Scientist: The target is a bacterial HRDC domain-containing protein.

Target sequence: MLSGTGSSGHAPKASSRASAPEAVLDAAALALFERLRAHRMQVASREGVPPYVVASDRSLRDLALLRPRNRDQLLLAHGIGPAKADKYGAGLLEVIAAAG

Starting minibinder: SNSDVDDFILFFYKAPNISTEKIREYGKAFIEEYPEDEPELSEEAKEFLKFLKEVIALLDAGNKEGYYKLRDKFLKERGLQ

The structures and binding effects discussed here all come from computation, not measurement.

The first candidate is P39M. The binder's Pro39 sits in a loop with no steady target contact. Is the substitution predicted to strengthen or weaken binding?

Colleague: Predicted to strengthen it greatly, so it becomes the current lead. Met39 packs on the target's Arg58, and the binder's Glu33 gains hydrogen bonds to target Ser56 and Arg58. Replacing rigid proline may help this region settle against the target.

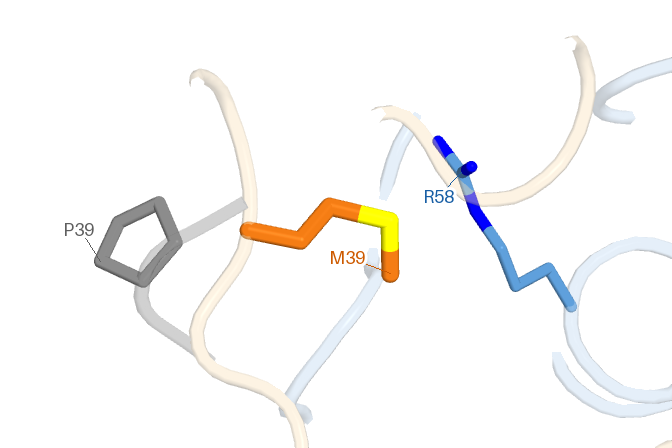
P39M near target Arg58, with the old side chain gray, the new one orange and target residues blue. These views use one predicted model apiece and draw its polar contacts as dashes; the discussion ignores those that don't recur across predictions.

Scientist: The binder's Ser3, in the opening loop, hydrogen-bonds to target Asp57. Characterise the predicted outcome of S3D.

Colleague: Impaired binding. Asp3 forms a salt bridge with target Arg37, but puts negative charge beside Asp57. That repulsion and the lost hydrogen bond probably outweigh the gain.

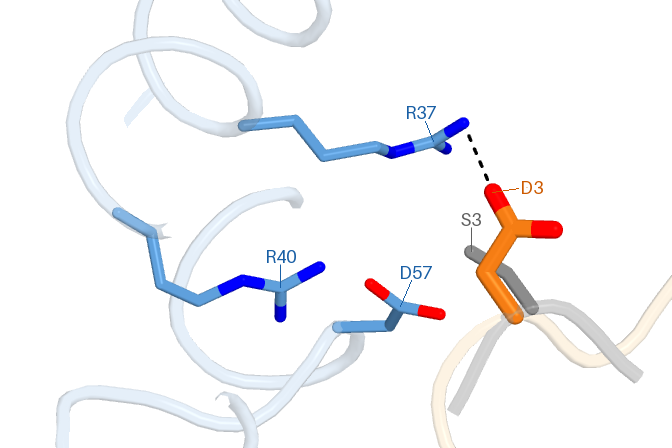
S3D with target Arg37, Arg40 and Asp57.

Scientist: The binder's terminal Ser1 only grazes target Asp57. Does S1R hurt predicted binding?

Colleague: Yes, badly. Arg1 finds no stable partner, and the binder's Glu33 loses its backbone hydrogen bond to target Arg58. The local contacts don't explain so large a drop.

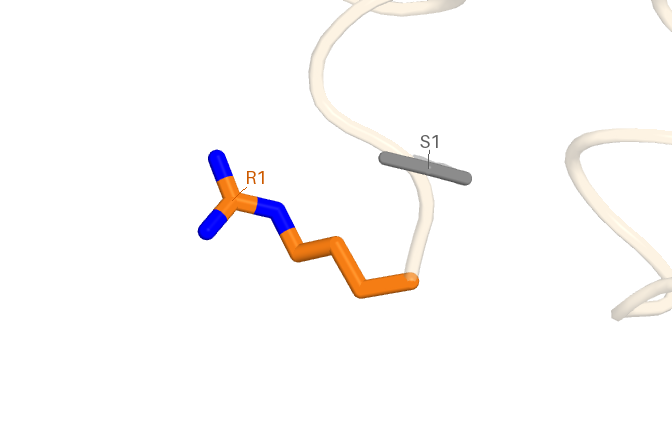
S1R, with no target residue close enough to draw.

Scientist: Phe11, in the binder's first helix, rests on target Gly48, Val49 and Pro50. Is F11L expected to strengthen or weaken binding?

Colleague: Expected to weaken it sharply; no reliable bound arrangement emerges. Leucine is also hydrophobic, but probably cannot cover this loop as a flat ring does.

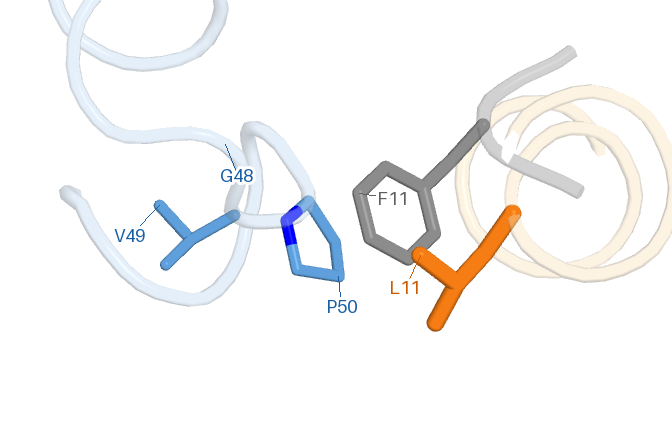
F11L with target Gly48, Val49 and Pro50.

Scientist: And the computed outcome of F11I, replacing that same ring?

Colleague: Severely impaired binding, again without a trustworthy pose. Both aliphatic replacements suggest that the patch needs phenylalanine's size and shape as well as its hydrophobicity.

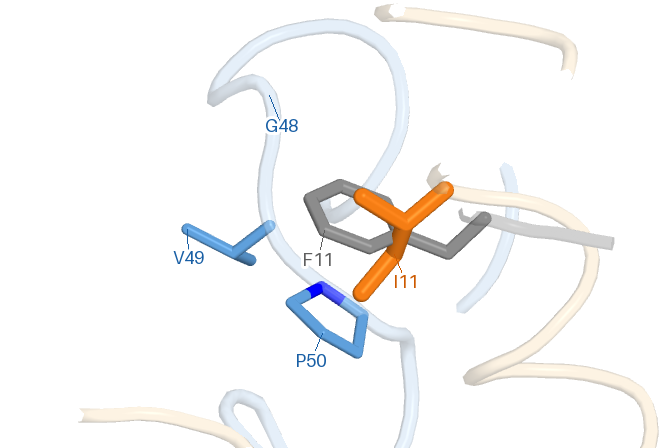
F11I laid onto the earlier design's pose, with target Gly48, Val49 and Pro50.

Scientist: The binder's loop residue Met39 lies against target Arg58. Does M39W hurt predicted binding?

Colleague: Yes, heavily. Trp39 touches target Pro21 as well as Arg58, but the pose shifts and the binder's Glu33 loses its backbone hydrogen bond to Arg58. The bulky ring may fit only by displacing the binder.

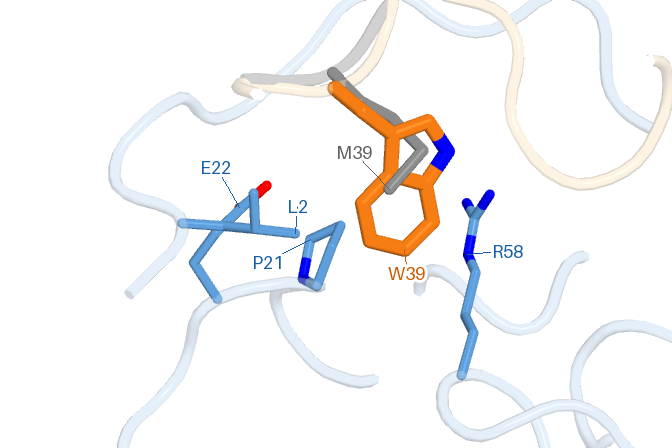
M39W with target Leu2, Pro21, Glu22 and Arg58.

Scientist: Tyr26, in the binder's second helix, packs on target Val49, Pro50 and Val53, and its backbone hydrogen-bonds to Tyr52. Which way is Y26W predicted to move binding?

Colleague: Toward stronger binding, and the current lead now includes it. Trp26 keeps the same contacts. Its larger ring might cover the hydrophobic patch more fully, though no new partner accounts for the gain.

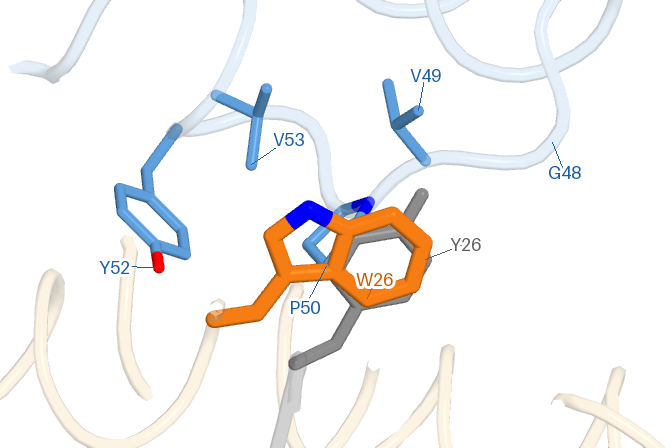
Y26W with target Gly48, Val49, Pro50, Tyr52 and Val53.

Scientist: Asp60, in the binder's third helix, has no lasting contact with the target. Characterise the modelled outcome of D60K.

Colleague: Impaired binding. Lys60 makes no steady contact either, yet the pose moves. The charge reversal may act indirectly, but the contacts leave the cause open.

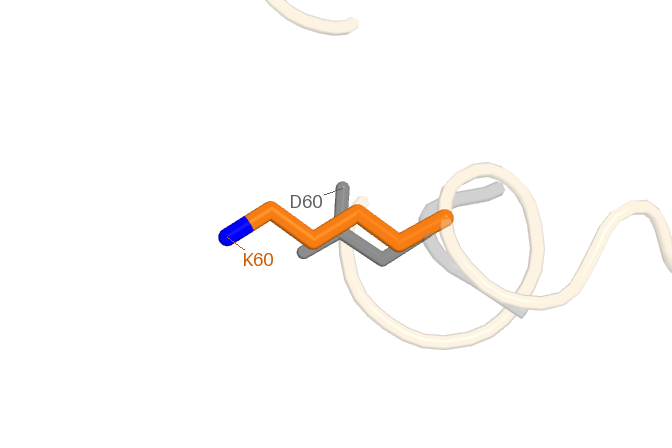
D60K, with no target residue near enough to show.

Scientist: Ala29, in the binder's second helix, just brushes target Tyr52. Does A29R hurt predicted binding?

Colleague: No, it helps, and it joins the current lead. Arg29 packs on Tyr52, probably because its long side chain can lie along a ring that alanine scarcely reaches.

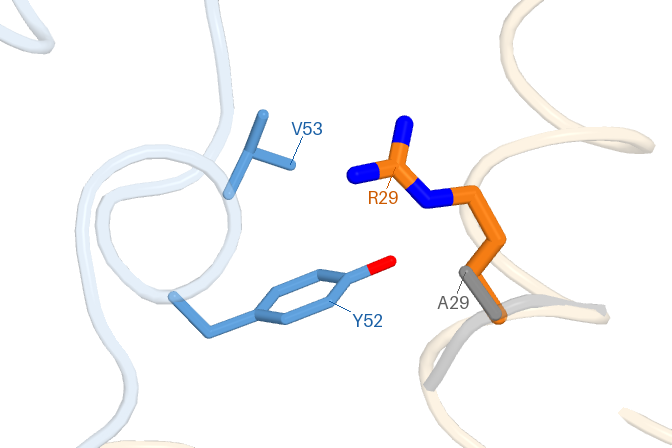
A29R with target Tyr52 and Val53.

Scientist: The binder's Ala15, in the loop after the first helix, has no consistent target partner. Is A15Y predicted to strengthen or weaken binding?

Colleague: Predicted to strengthen it, so it is carried forward. Tyr15 packs on target Gly48. Glycine leaves its backbone exposed, which plausibly suits a flat ring and extends the patch covered by the binder's Phe11.

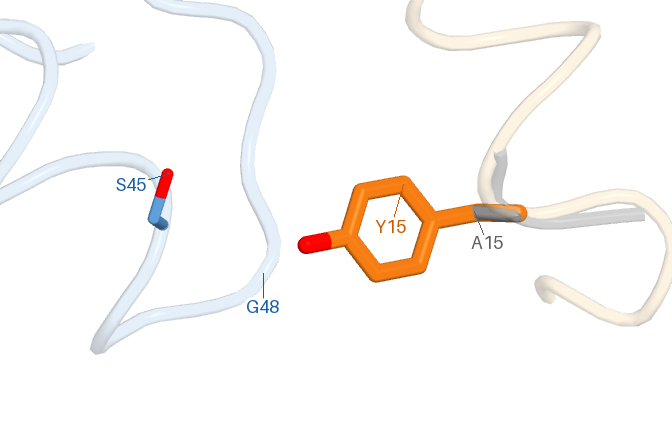
A15Y with target Ser45 and Gly48.

Scientist: With the binder's Tyr15 now on target Gly48, what is the computed outcome of Y15F?

Colleague: Essentially unchanged binding. Phe15 rests on Gly48 too, suggesting that the ring matters more than the hydroxyl. The current lead keeps tyrosine.

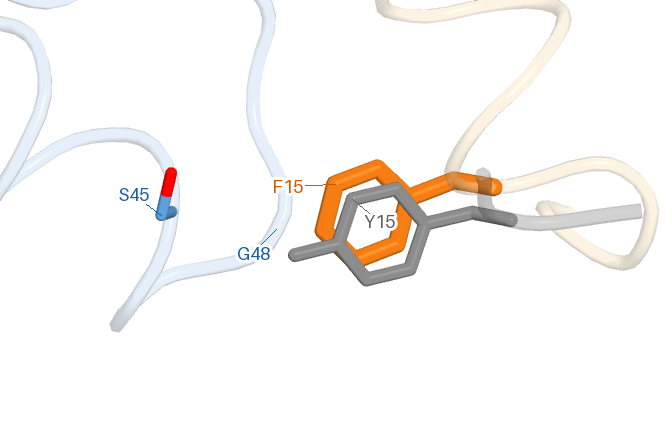
Y15F with target Ser45 and Gly48.

Scientist: Asp4, in the binder's first helix, forms a salt bridge with target Arg40 and packs on Tyr52, Ser56 and Asp57. It also makes backbone-mediated hydrogen bonds with Asp57, despite their like charges. Does D4E hurt predicted binding?

Colleague: Yes, severely, leaving no dependable pose. Glutamate keeps the charge but adds a methylene, which probably pushes the carboxylate out of a tightly spaced network.

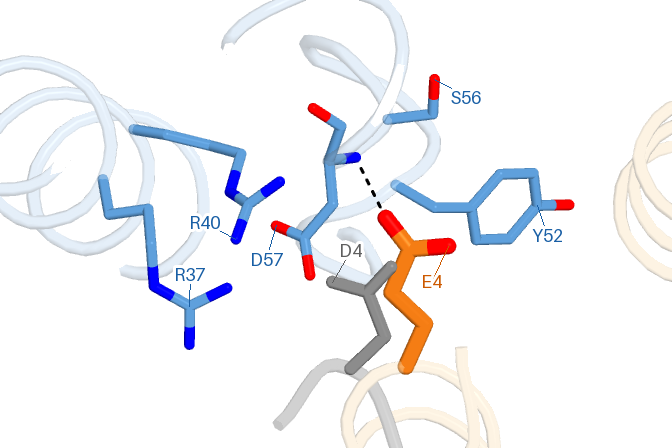
D4E with target Arg37, Arg40, Tyr52, Ser56 and Asp57.

Scientist: The binder's Trp26 covers target Val49, Pro50 and Val53, with a backbone hydrogen bond to Tyr52. Is reverting it, W26Y, expected to strengthen or weaken binding?

Colleague: Neither; predicted binding stays about the same, as do the contacts. Tryptophan stays, but its earlier advantage is not evident here. That advantage may depend on the surrounding substitutions or be less secure than it seemed.

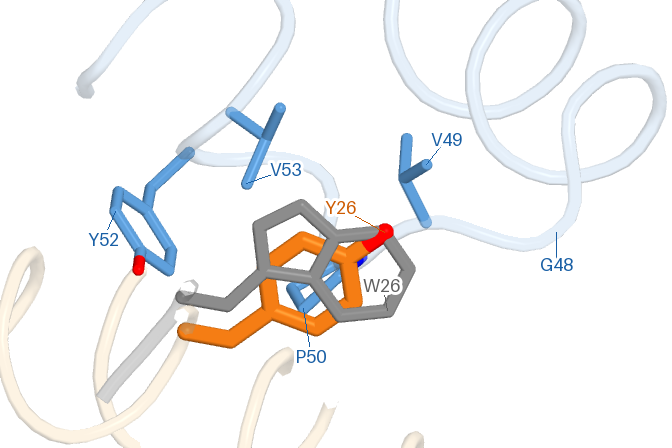
W26Y with target Gly48, Val49, Pro50, Tyr52 and Val53.

Scientist: In the current lead, the binder's Ser3 only skims target Arg37 and Asp57. Characterise the predicted outcome of S3M.

Colleague: Greatly impaired binding. Met3 packs on both, and the binder's Tyr34 reaches target Tyr52. However, binder Asp4 loses its packing on Tyr52, Tyr15 leaves Gly48, and Glu33 loses its hydrogen bond to Ser56. The binder's Asp7 also comes near the like-charged target Asp57. Together with S3D, this suggests a site suited to a small, neutral residue.

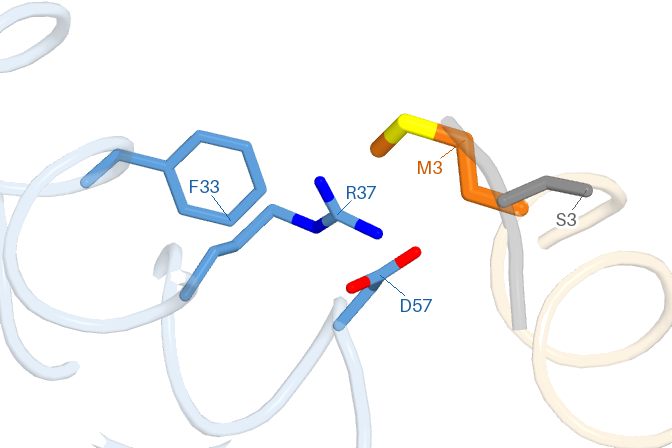
S3M with target Phe33, Arg37 and Asp57.

Scientist: Asp7, in the binder's first helix, forms salt bridges with target Arg37 and Arg40 and packs on Pro51. Does D7V hurt predicted binding?

Colleague: Yes, drastically, and the binder has no convincing placement. Valine cannot pair with either arginine, so the substitution probably removes an electrostatic anchor.

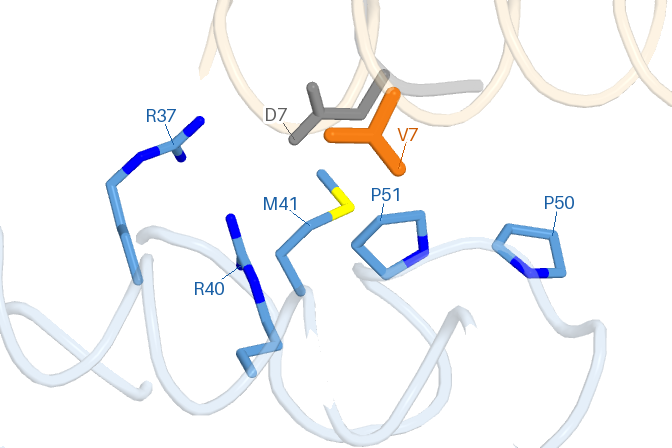
D7V laid onto the earlier design's pose, with target Arg37, Arg40, Met41, Pro50 and Pro51.

Scientist: The binder's Met39 now touches target Arg58 only lightly. Is M39Q predicted to strengthen or weaken binding?

Colleague: Predicted to weaken it. Gln39 has no steady contact, and the binder's Glu33 stops packing on target His78. Given proline, tryptophan and glutamine, this position seems to prefer a flexible, nonpolar side chain of moderate size, perhaps partly for its effect on Glu33.

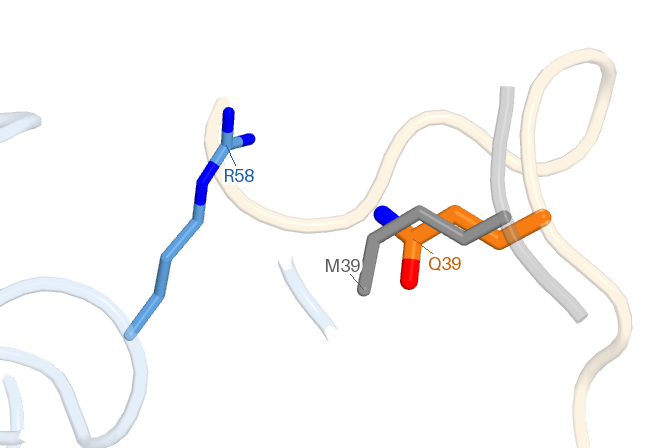
M39Q with target Arg58.

Scientist: Phe30, in the binder's second helix, packs on target Tyr52 and hydrogen-bonds to it through its own backbone. What is the modelled outcome of F30I?

Colleague: Strongly impaired binding. Ile30 still touches Tyr52, but the hydrogen bond is gone. Binder Asp4 and Glu33 each lose a hydrogen bond, to target Asp57 and Ser56 respectively, and Tyr15 comes off Gly48. The aromatic ring probably seats Tyr52 in a way that branched isoleucine cannot.

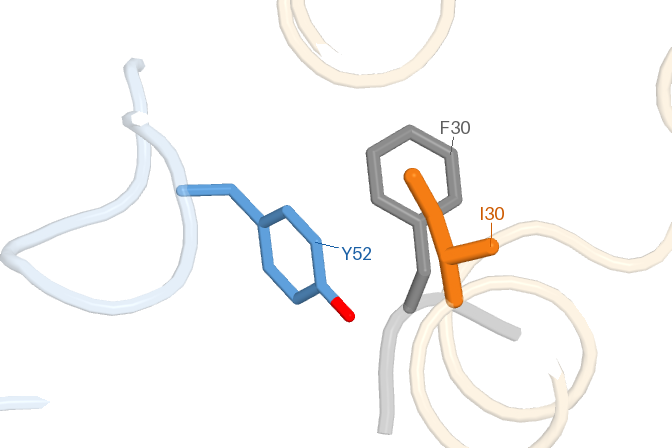
F30I with target Tyr52.

Scientist: Which design is best overall?

Colleague: The one carrying A15Y/Y26W/A29R/P39M. It is predicted to bind far better than the starting design, with a confidently modelled interface.

Final sequence: SNSDVDDFILFFYKYPNISTEKIREWGKRFIEEYPEDEMELSEEAKEFLKFLKEVIALLDAGNKEGYYKLRDKFLKERGLQ

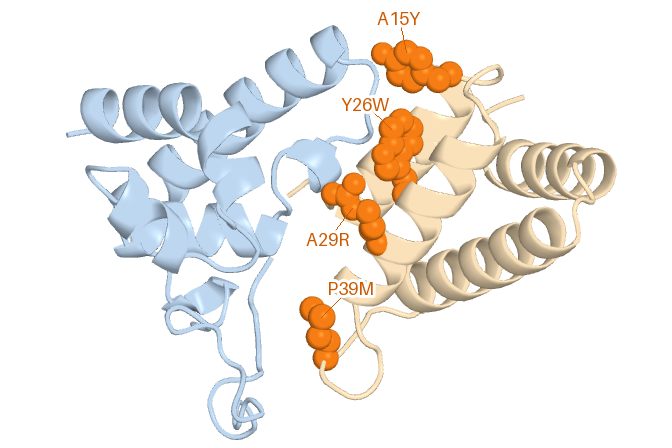
The final complex, with the target pale blue, the binder pale orange and the side chains that differ from the start as orange spheres.

Scientist: So what does this target want from a binder?

Colleague: The predictions favor two acidic anchors beside a spread of aromatic rings. Binder Asp4 pairs with target Arg40, where even glutamate is poorly tolerated, and Asp7 pairs with both Arg37 and Arg40. Over the target's stretch from Gly48 to Val53, they favor phenylalanine at binder positions 11 and 30, tyrosine or phenylalanine at 15, tryptophan or tyrosine at 26, and arginine at 29 against Tyr52. Binder Phe8 also packs on target Pro50 and Tyr52, and Glu33 hydrogen-bonds to Ser56 and His78, though neither was varied. Methionine is preferred at binder position 39, near target Arg58.

The predictions argue against aliphatic replacements for the binder's Phe11 or Phe30, altering either anchoring aspartate, added bulk or negative charge at position 3, and a large ring or polar amide at 39. They also disfavor arginine at 1 and lysine at 60, although neither steadily touches the target. Throughout, a new contact tends to help predicted binding only when the existing network survives.